# A lysine-rich edge strand as a binding site: substitutions in a three-stranded minibinder

The most distinctive residue of this site is a glutamate, set in a target strand where lysines crowd close on either side and on the neighbouring helix. A binder must therefore answer positive charge almost everywhere while avoiding a clash with the few acids. The target is the bacterial ribosomal RNA large subunit methyltransferase H, an enzyme that methylates ribosomal RNA. The binder is a minibinder of 89 residues. Structures and outcomes alike were computed; nothing here was measured in a binding experiment.

Target sequence: MIINIISIGKIKEPYIKDAVLEYKKRLGPYVKIKELELKAESFGADIKEKVKKIEGERLLKSLEKYNKENIFLLDENEKEYSSIGFSRLLESKDELVFVVAGSLGWSDDLRQSSFKKISLSKMTFPHELARLLLFEQIYRGVTIIKGKDYHY

Starting binder sequence: MDLENLTLEEALELIDELLDEIENDDDLEERIVERYIKNGEYYYFAEAVKKNEDGDYEKFTVGRRFINPSEDDIDDLIDLIEDLIEILS

Structure prediction before any mutation:
Amino acid sequence: MIINIISIGKIKEPYIKDAVLEYKKRLGPYVKIKELELKAESFGADIKEKVKKIEGERLLKSLEKYNKENIFLLDENEKEYSSIGFSRLLESKDELVFVVAGSLGWSDDLRQSSFKKISLSKMTFPHELARLLLFEQIYRGVTIIKGKDYHY
Amino acid sequence: MDLENLTLEEALELIDELLDEIENDDDLEERIVERYIKNGEYYYFAEAVKKNEDGDYEKFTVGRRFINPSEDDIDDLIDLIEDLIEILS
Repeated sequence: MIINIISIGKIKEPYIKDAVLEYKKRLGPYVKIKELELKAESFGADIKEKVKKIEGERLLKSLEKYNKENIFLLDENEKEYSSIGFSRLLESKDELVFVVAGSLGWSDDLRQSSFKKISLSKMTFPHELARLLLFEQIYRGVTIIKGKDYHY
Repeated sequence: MDLENLTLEEALELIDELLDEIENDDDLEERIVERYIKNGEYYYFAEAVKKNEDGDYEKFTVGRRFINPSEDDIDDLIDLIEDLIEILS
């Protein structure tokens, strides 16, 4: 199983970096993880919509090489998955692509796109914490899959 | 390199050599290598970051665990070798 994670900018907080690394170490035996961290655009307050559009265009370009049916945008305004439901999603495909919006949110092009969108929670999180929660939920989903195999 | 004809010992040795190369490659950023052999458990983990032509960061994370590896594990060991080569390439 291959999991691709596409996001804007680097994780800067050391405690978040350390926590993400811990989940990756636990996931390593089960999942191949590939990440693409797009360079964040520099901006002032007056150009937020321009930056958001540029970031959206770069995200769309990075997605061209993947099967569209495997791409999921993380969006708290969309259908919420339970941990069991998310584990079924992980088990259903050999390759998945999760896209995490930048701090400015989705561009209009991505918001209006036909890509599937999923929610891990209706609550809003800072973008670095959202990335950590994604790794935690992937780990939890994999343990449910493995517990299901053990249960047999 | 002809990966199809590796013995178990050659595959394990090559994995250690590739992990050494990743750990010492100055062109790779944010390098992390962890490995151990304890009570028959062989653990291998590598992560590295490459900056691509667009100025974006590609991060590669590879991990494997083997319990008392034997000739039956050779295909999985070769898969790990291929993943480690991808980090270096």

The glutamate is target Glu35, in the strand running from Lys32 to Leu38. Binder strand 3 lay alongside it, with backbone hydrogen bonds from binder Tyr57, Lys59 and Thr61 to target Glu37, Glu35 and Ile33. Binder strands 1 and 2 faced the target helix carrying Lys17, Leu21, Lys24 and Lys25, and met it with Glu30, Ile32, Glu34, Phe45 and Glu47. From binder helix 2, Asp83 and Glu86 reached target Lys32 and Lys34. Each round below was compared with the current lead, the best design up to that point.

## The strand around target Glu35 and its flanks

The first round combined Glu47Phe and Lys59Ile, on neighbouring binder strands. Glu47 formed a salt bridge with target Lys24 but also lay near the like-charged Glu35. Lys59 paired with Glu35 through its backbone, packed against that residue and formed a salt bridge with Glu37, while sitting close to Lys24. The pair came out far behind in the prediction, and the starting design remained the current lead. The variant's binding pose could not be modelled with confidence, so its new contacts are unknown. Phenylalanine cannot replace the charge pairing of Glu47 with Lys24, which may have contributed, but this round alone could not separate the two substitutions.

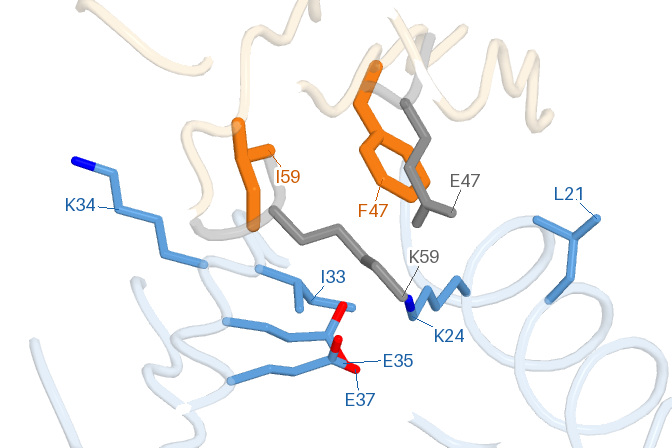
Close-up of Glu47Phe and Lys59Ile laid onto the earlier design's pose, with the old side chains in gray, the new ones in orange and target residues including Lys24, Glu35 and Glu37 in blue. Throughout, dashed lines are the polar contacts of just the one model drawn; the description keeps to bonds found in a majority of the models.

The next round took Arg65Asp, near the end of binder strand 3, where the arginine packed against target Pro29. The substitution is predicted to be tolerated, with affinity essentially unchanged, and it was not carried forward. Asp65 still packed against Pro29, and binder Thr61 gained packing on target Ile33. The surviving contact with an uncharged proline probably explains why reversing the charge mattered so little.

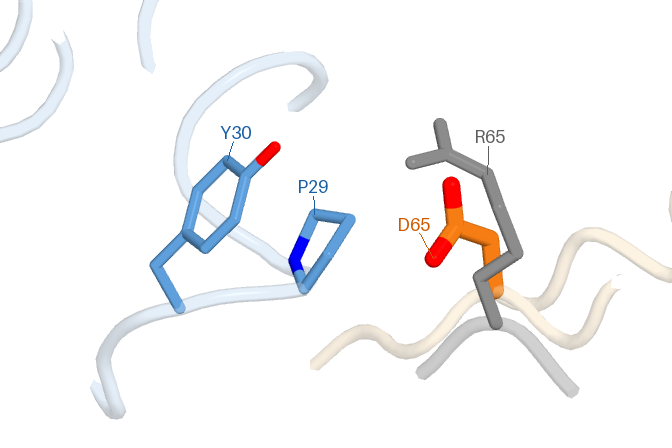
Close-up of Arg65Asp beside target Pro29 and Tyr30.

Lys59Ile was then tried alone. The lysine's contacts were those described above: attraction to Glu37, backbone pairing and packing at Glu35, and an unfavourable closeness to Lys24. Predicted affinity increased, and the substitution was carried into a new current lead. Ile59 kept the backbone hydrogen bond and the packing with Glu35 and also packed against Glu37, although the salt bridge was gone. Removing a positive charge from beside Lys24 is the likely benefit. The result also places the harm of the first round on Glu47Phe, at least when combined with Ile59.

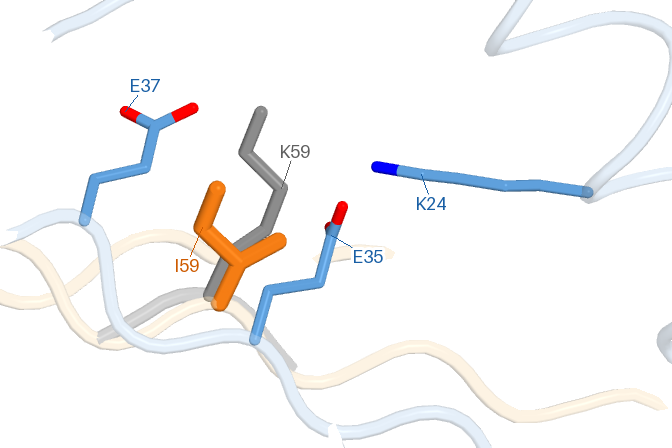
Close-up of Lys59Ile with target Lys24, Glu35 and Glu37.

The same position was next changed by Ile59Tyr. The isoleucine paired with Glu35 through the backbone and packed against Glu35 and Glu37. Tyrosine made no clear difference to the prediction, so the current lead stayed as it was. Tyr59 preserved all of these contacts and added a hydrogen bond to Glu37, while binder Asp83 lost its packing on Lys32. Both side chains are uncharged, which may be why the position accepted either.

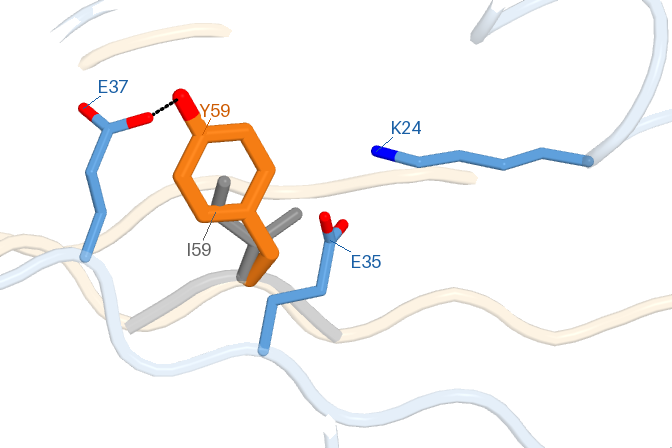
Close-up of Ile59Tyr with target Lys24, Glu35 and Glu37.

Tyr57Glu and Asp83Lys came together in the following round. Tyr57, in binder strand 3, shared a backbone hydrogen bond with target Glu37; Asp83, in helix 2, packed against target Lys32 and formed a salt bridge with it. The combination is predicted to be damaging, and it was dropped. Glu57 gained a salt bridge with Lys10 and kept its backbone bond, but now lay near the like charge of Glu37. Lys83 faced Lys32, and two contacts elsewhere were lost: the backbone bond between Thr61 and Ile33, and the salt bridge between Glu86 and Lys34. Like charges at both sites are a plausible cause, though the two substitutions were not separated.

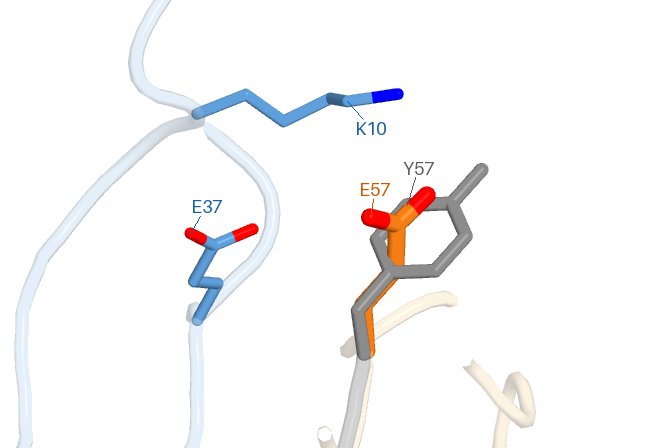
Close-up of Tyr57Glu with target Lys10 and Glu37.

## The helix-facing strands and the residues behind them

Tyr43Leu concerned binder strand 2, where the tyrosine side chain made a hydrogen bond to the backbone of target Lys25. Predicted affinity held level, and the current lead was kept. Leu43 had no steady contact with the target. Leucine cannot make the tyrosine's hydrogen bond, so that bond seems to have contributed little in this design.

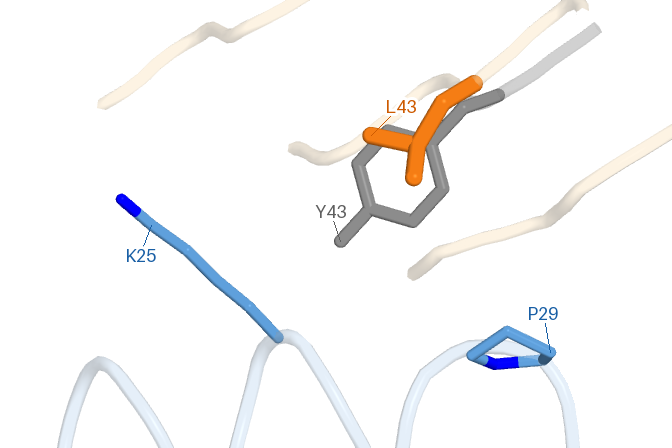
Close-up of Tyr43Leu with target Lys25 and Pro29.

Ser70Asp was made in a loop of the binder, at a residue without a steady target contact. It was neutral in the prediction and was not adopted. Asp70 did not touch the target either, which fits the absence of a clear effect.

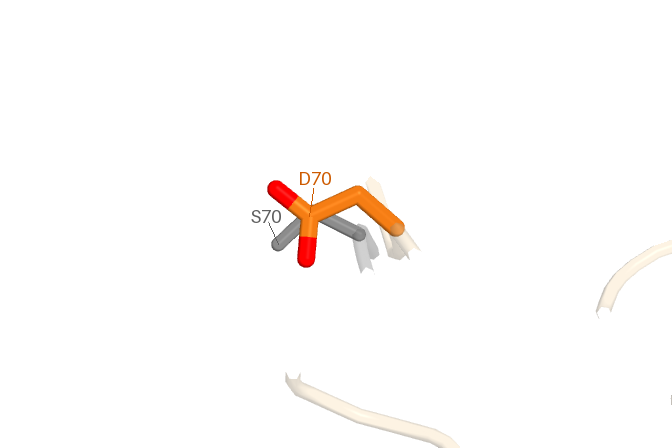
Close-up of Ser70Asp, with no target residue close enough to be drawn.

Arg31Phe and Glu47Asn were then introduced together. Arg31, in strand 1, had no steady target contact; Glu47, in strand 2, formed its salt bridge with Lys24 while lying near Glu35. This pair came out ahead in the prediction, and both substitutions passed into the current lead. Phe31 still made no steady contact, whereas Asn47 made a hydrogen bond to Lys24. Asparagine stays polar without bringing a negative charge near Glu35, which may help, but the share owed to Arg31Phe is unknown.

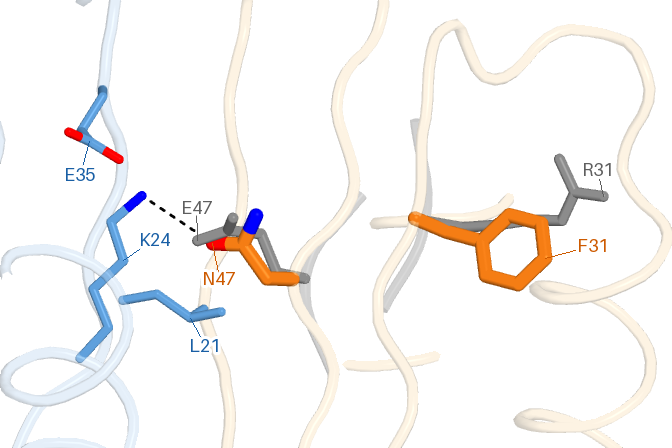
Close-up of Glu47Asn and Arg31Phe with target Leu21, Lys24 and Glu35.

The next pair was Glu34Phe and Tyr43Glu. Glu34 packed against target Lys25 and formed a salt bridge with it, while Tyr43 only brushed the same lysine in this version of the design. Predicted affinity decreased, and the lead was left unchanged. Neither Phe34 nor Glu43 kept a steady target contact, although Asn47 gained packing on Leu21. The lost attraction between Glu34 and Lys25 is a reasonable suspect, but the round does not isolate it.

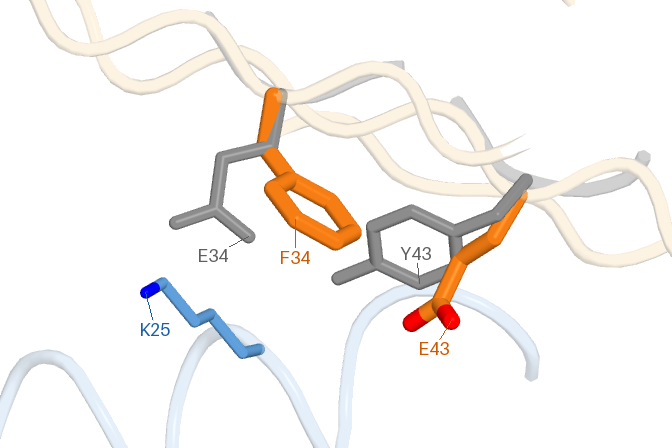
Close-up of Glu34Phe and Tyr43Glu with target Lys25.

Phe66Leu lay towards the end of binder strand 3, where the phenylalanine had no steady contact with the target. The substitution is predicted to be advantageous, and Leu66 joined the current lead. Leu66 itself made no target contact, but Tyr43 now packed against Pro29, and the backbone of Gly63 formed a hydrogen bond with that of target Gly28. The smaller side chain may have let the surrounding binder settle differently; the contacts show the change without proving its cause.

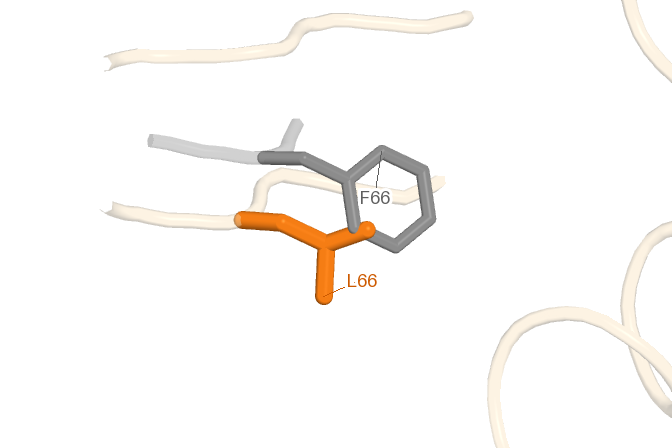
Close-up of Phe66Leu, with no target residue close enough to be drawn.

## Along binder strand 3 and out to helix 2

Ile59Lys and Arg65Glu followed, both in binder strand 3. Ile59 shared its backbone hydrogen bond with Glu35 and packed against Glu35 and Glu37, and Arg65 packed against Pro29. Together they are predicted to be severely damaging, and the current lead stood. With no reliable model of the bound variant, there were no new contacts to read. Returning a positive charge near Lys24 may be part of the problem, but the contribution of Glu65 is unresolved.

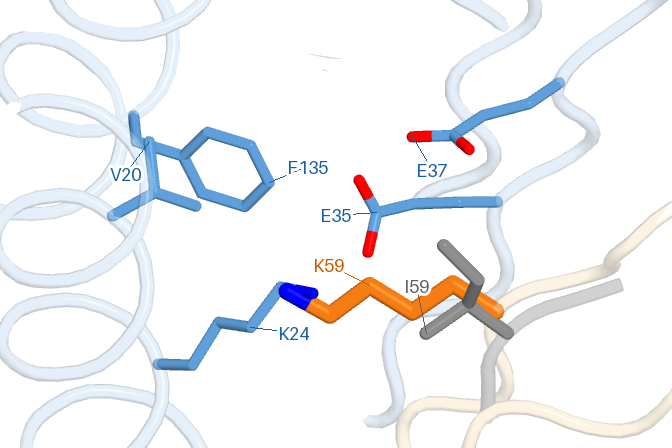
Close-up of Ile59Lys laid onto the earlier design's pose, with target Lys24, Glu35 and Glu37 among the residues drawn.

Phe60Ala was paired with Arg64Glu. Phe60 packed against target Lys34, while Arg64 made only marginal contact with Gly28 and Pro29. The prediction fell sharply, and neither substitution was kept. Again the binding pose was too uncertain to yield contacts. Alanine offers much less surface than phenylalanine, which may matter, but the charge reversal at position 64 is an equally open explanation.

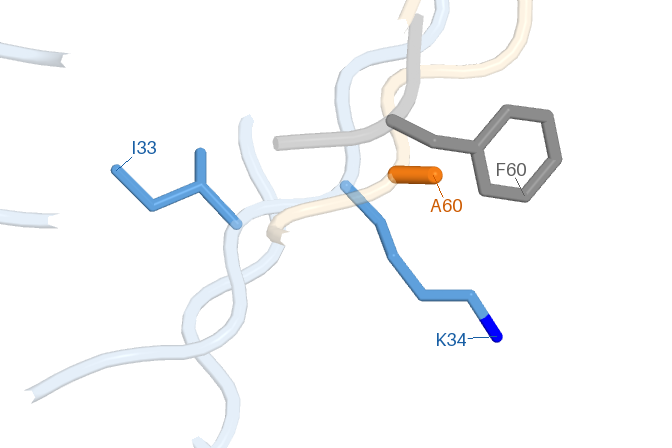
Close-up of Phe60Ala laid onto the earlier design's pose, with target Ile33 and Lys34.

Ile59Asn returned to the position opposite Glu35, where the isoleucine still had its backbone bond and its packing on Glu35 and Glu37. The substitution is predicted to be tolerated, with no real gain or loss, and Ile59 stayed in the lead. Asn59 retained the backbone bond and the packing on Glu35, and its side chain made hydrogen bonds to Lys24 and Glu35. Meanwhile Asn47 lost its own hydrogen bond to Lys24. Contacts gained and lost may roughly have balanced.

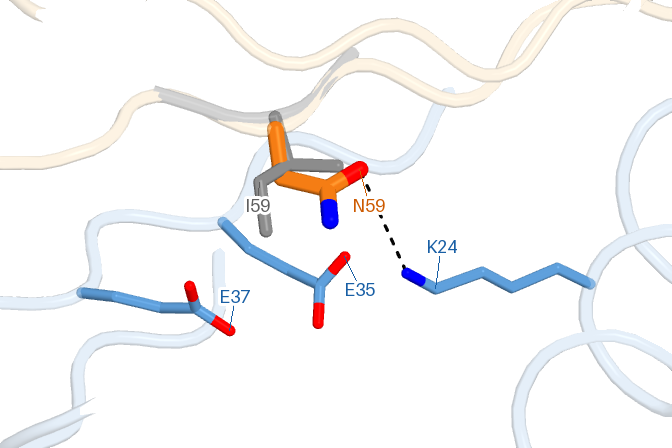
Close-up of Ile59Asn with target Lys24, Glu35 and Glu37.

Asp56Tyr and Glu86Tyr were tested together at opposite ends of the strand contact. Asp56 packed against target Leu38, and its side chain made a hydrogen bond to the backbone of Lys39; Glu86, in helix 2, formed salt bridges with Lys32 and Lys34. The pair came out behind in the prediction, and the lead did not change. Tyr56 packed against Leu38, Lys39 and Arg58, but Tyr86 had no steady contact. Asp79 gained a salt bridge with Lys32, and Phe60 lost its packing on Lys34. Removing two acids from a positively charged area is the likeliest weakness, with the balance between them unknown.

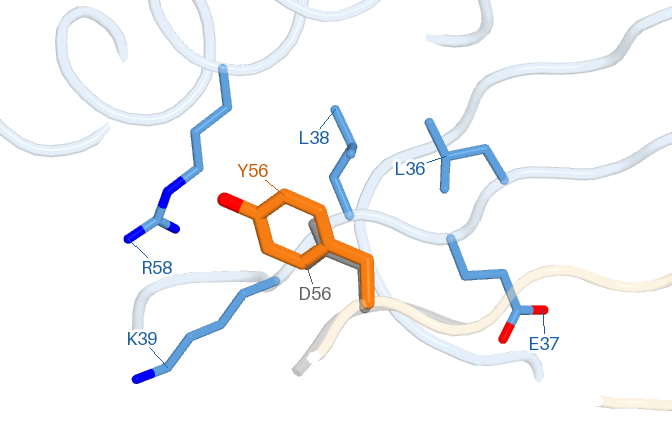
Close-up of Asp56Tyr with target Leu38, Lys39 and Arg58 among the residues drawn.

Glu58Tyr and Thr61Trp were the next pair. Glu58 grazed target Glu35 and Leu36; Thr61 packed against Lys24 and Ile33 and shared a backbone hydrogen bond with Ile33. Predicted affinity decreased by a large margin, and the substitutions were discarded. Tyr58 packed against Leu36, and Trp61 packed against Lys24, Lys25 and Gly28, but the backbone bond to Ile33 disappeared. Glu34 lost its packing on Lys25, and Tyr43 lost its contacts with Lys25 and Pro29. The bulk of tryptophan may have disturbed the strand pairing, though Glu58Tyr cannot be excluded.

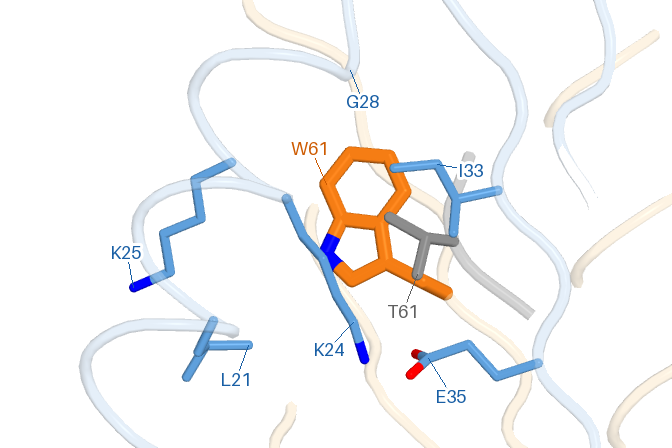
Close-up of Thr61Trp with target Lys24, Lys25, Gly28 and Ile33 among the residues drawn.

Arg65Pro revisited the residue packed against Pro29. It is predicted to be strongly damaging, and the arginine was retained. Pro65 still packed against Pro29, but Phe60 lost its contact with Lys34, Thr61 its packing on Ile33, and Gly63 its backbone bond to Gly28. Proline is rigid and has no backbone hydrogen to donate, so a disturbed strand is a likelier cause than a missing side-chain contact.

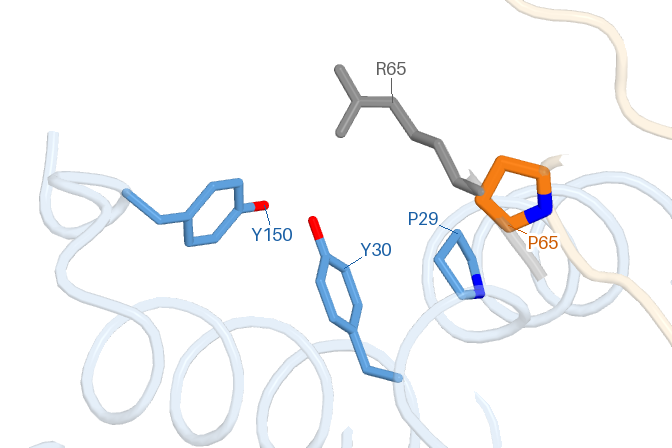
Close-up of Arg65Pro with target Pro29, Tyr30 and Tyr150.

Glu58Arg was combined with Arg64Leu, two positions at the margin of the contact. Glu58 only skimmed Glu35 and Leu36, and Arg64 did the same at Gly28 and Pro29. The prediction registered no clear change, and the lead was kept. Arg58 lay near the like charge of target Lys65, Leu64 still made only slight contact, and Phe60 lost its packing on Lys34. The weak original contacts may explain the small effect.

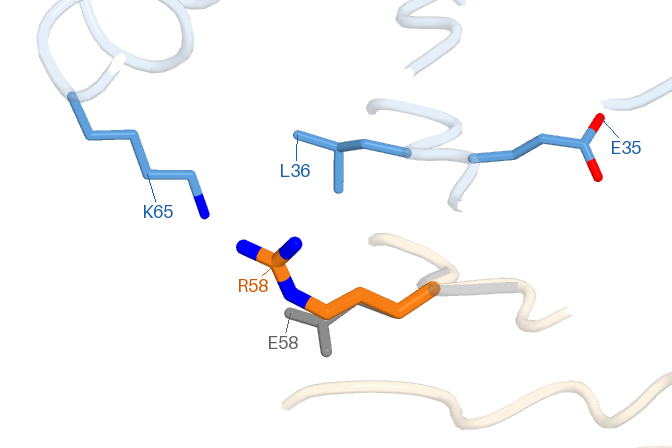
Close-up of Glu58Arg with target Glu35, Leu36 and Lys65.

## What this target wants from a binder

The best design overall was the lead that emerged from Phe66Leu. It differs from the starting binder by Arg31Phe, Glu47Asn, Lys59Ile and Phe66Leu, and its predicted affinity is far higher.

Final binder sequence: MDLENLTLEEALELIDELLDEIENDDDLEEFIVERYIKNGEYYYFANAVKKNEDGDYEIFTVGRRLINPSEDDIDDLIDLIEDLIEILS

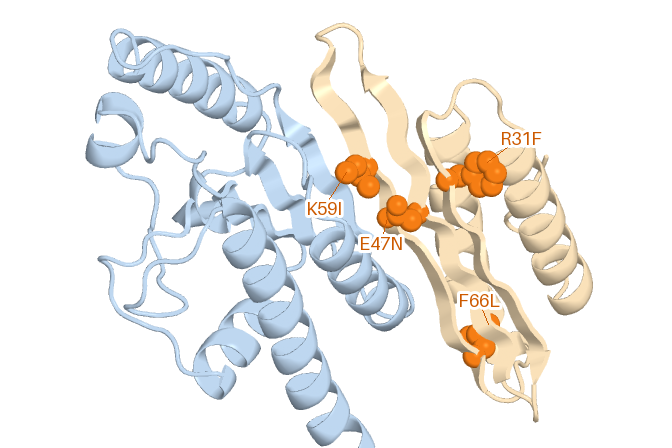
The whole final complex, with the target in pale blue, the binder in pale orange and the side chains that differ from the start shown as orange spheres.

The predictions favor a binder strand that pairs cleanly with the target strand from Ile33 to Glu37. Binder residues 57, 59 and 61 carry that pairing through their backbones. At position 59, opposite Glu35, an uncharged side chain is preferred: isoleucine improved on lysine, and tyrosine and asparagine did about as well as isoleucine. At position 61, the modest threonine is the safer choice, since tryptophan appeared in a strongly damaging pair. Proline at position 65 is best avoided, whereas arginine and aspartate were predicted to perform alike there.

Around the strand, acids suit the lysines. Glu30, Glu34, Asp83 and Glu86 form salt bridges with them in the final model, and Asp56 holds the backbone of Lys39. The pairs that removed Glu34, Asp83, or Asp56 with Glu86 all lost predicted affinity, although none of these residues was tested alone. Position 47, between Lys24 and Glu35, seems to favor a polar side chain: asparagine was part of an improving pair, while phenylalanine was strongly unfavorable alongside Ile59.

Other positions carry less certain lessons. Tyr43 could become leucine without a clear predicted cost in an earlier lead, before it packed against Pro29. Phe60 is worth keeping until alanine is tested alone, yet losing its contact with Lys34 did not always lower the prediction. Finally, Phe66Leu shows that a residue without target contact can still matter, so positions behind the interface deserve attention too.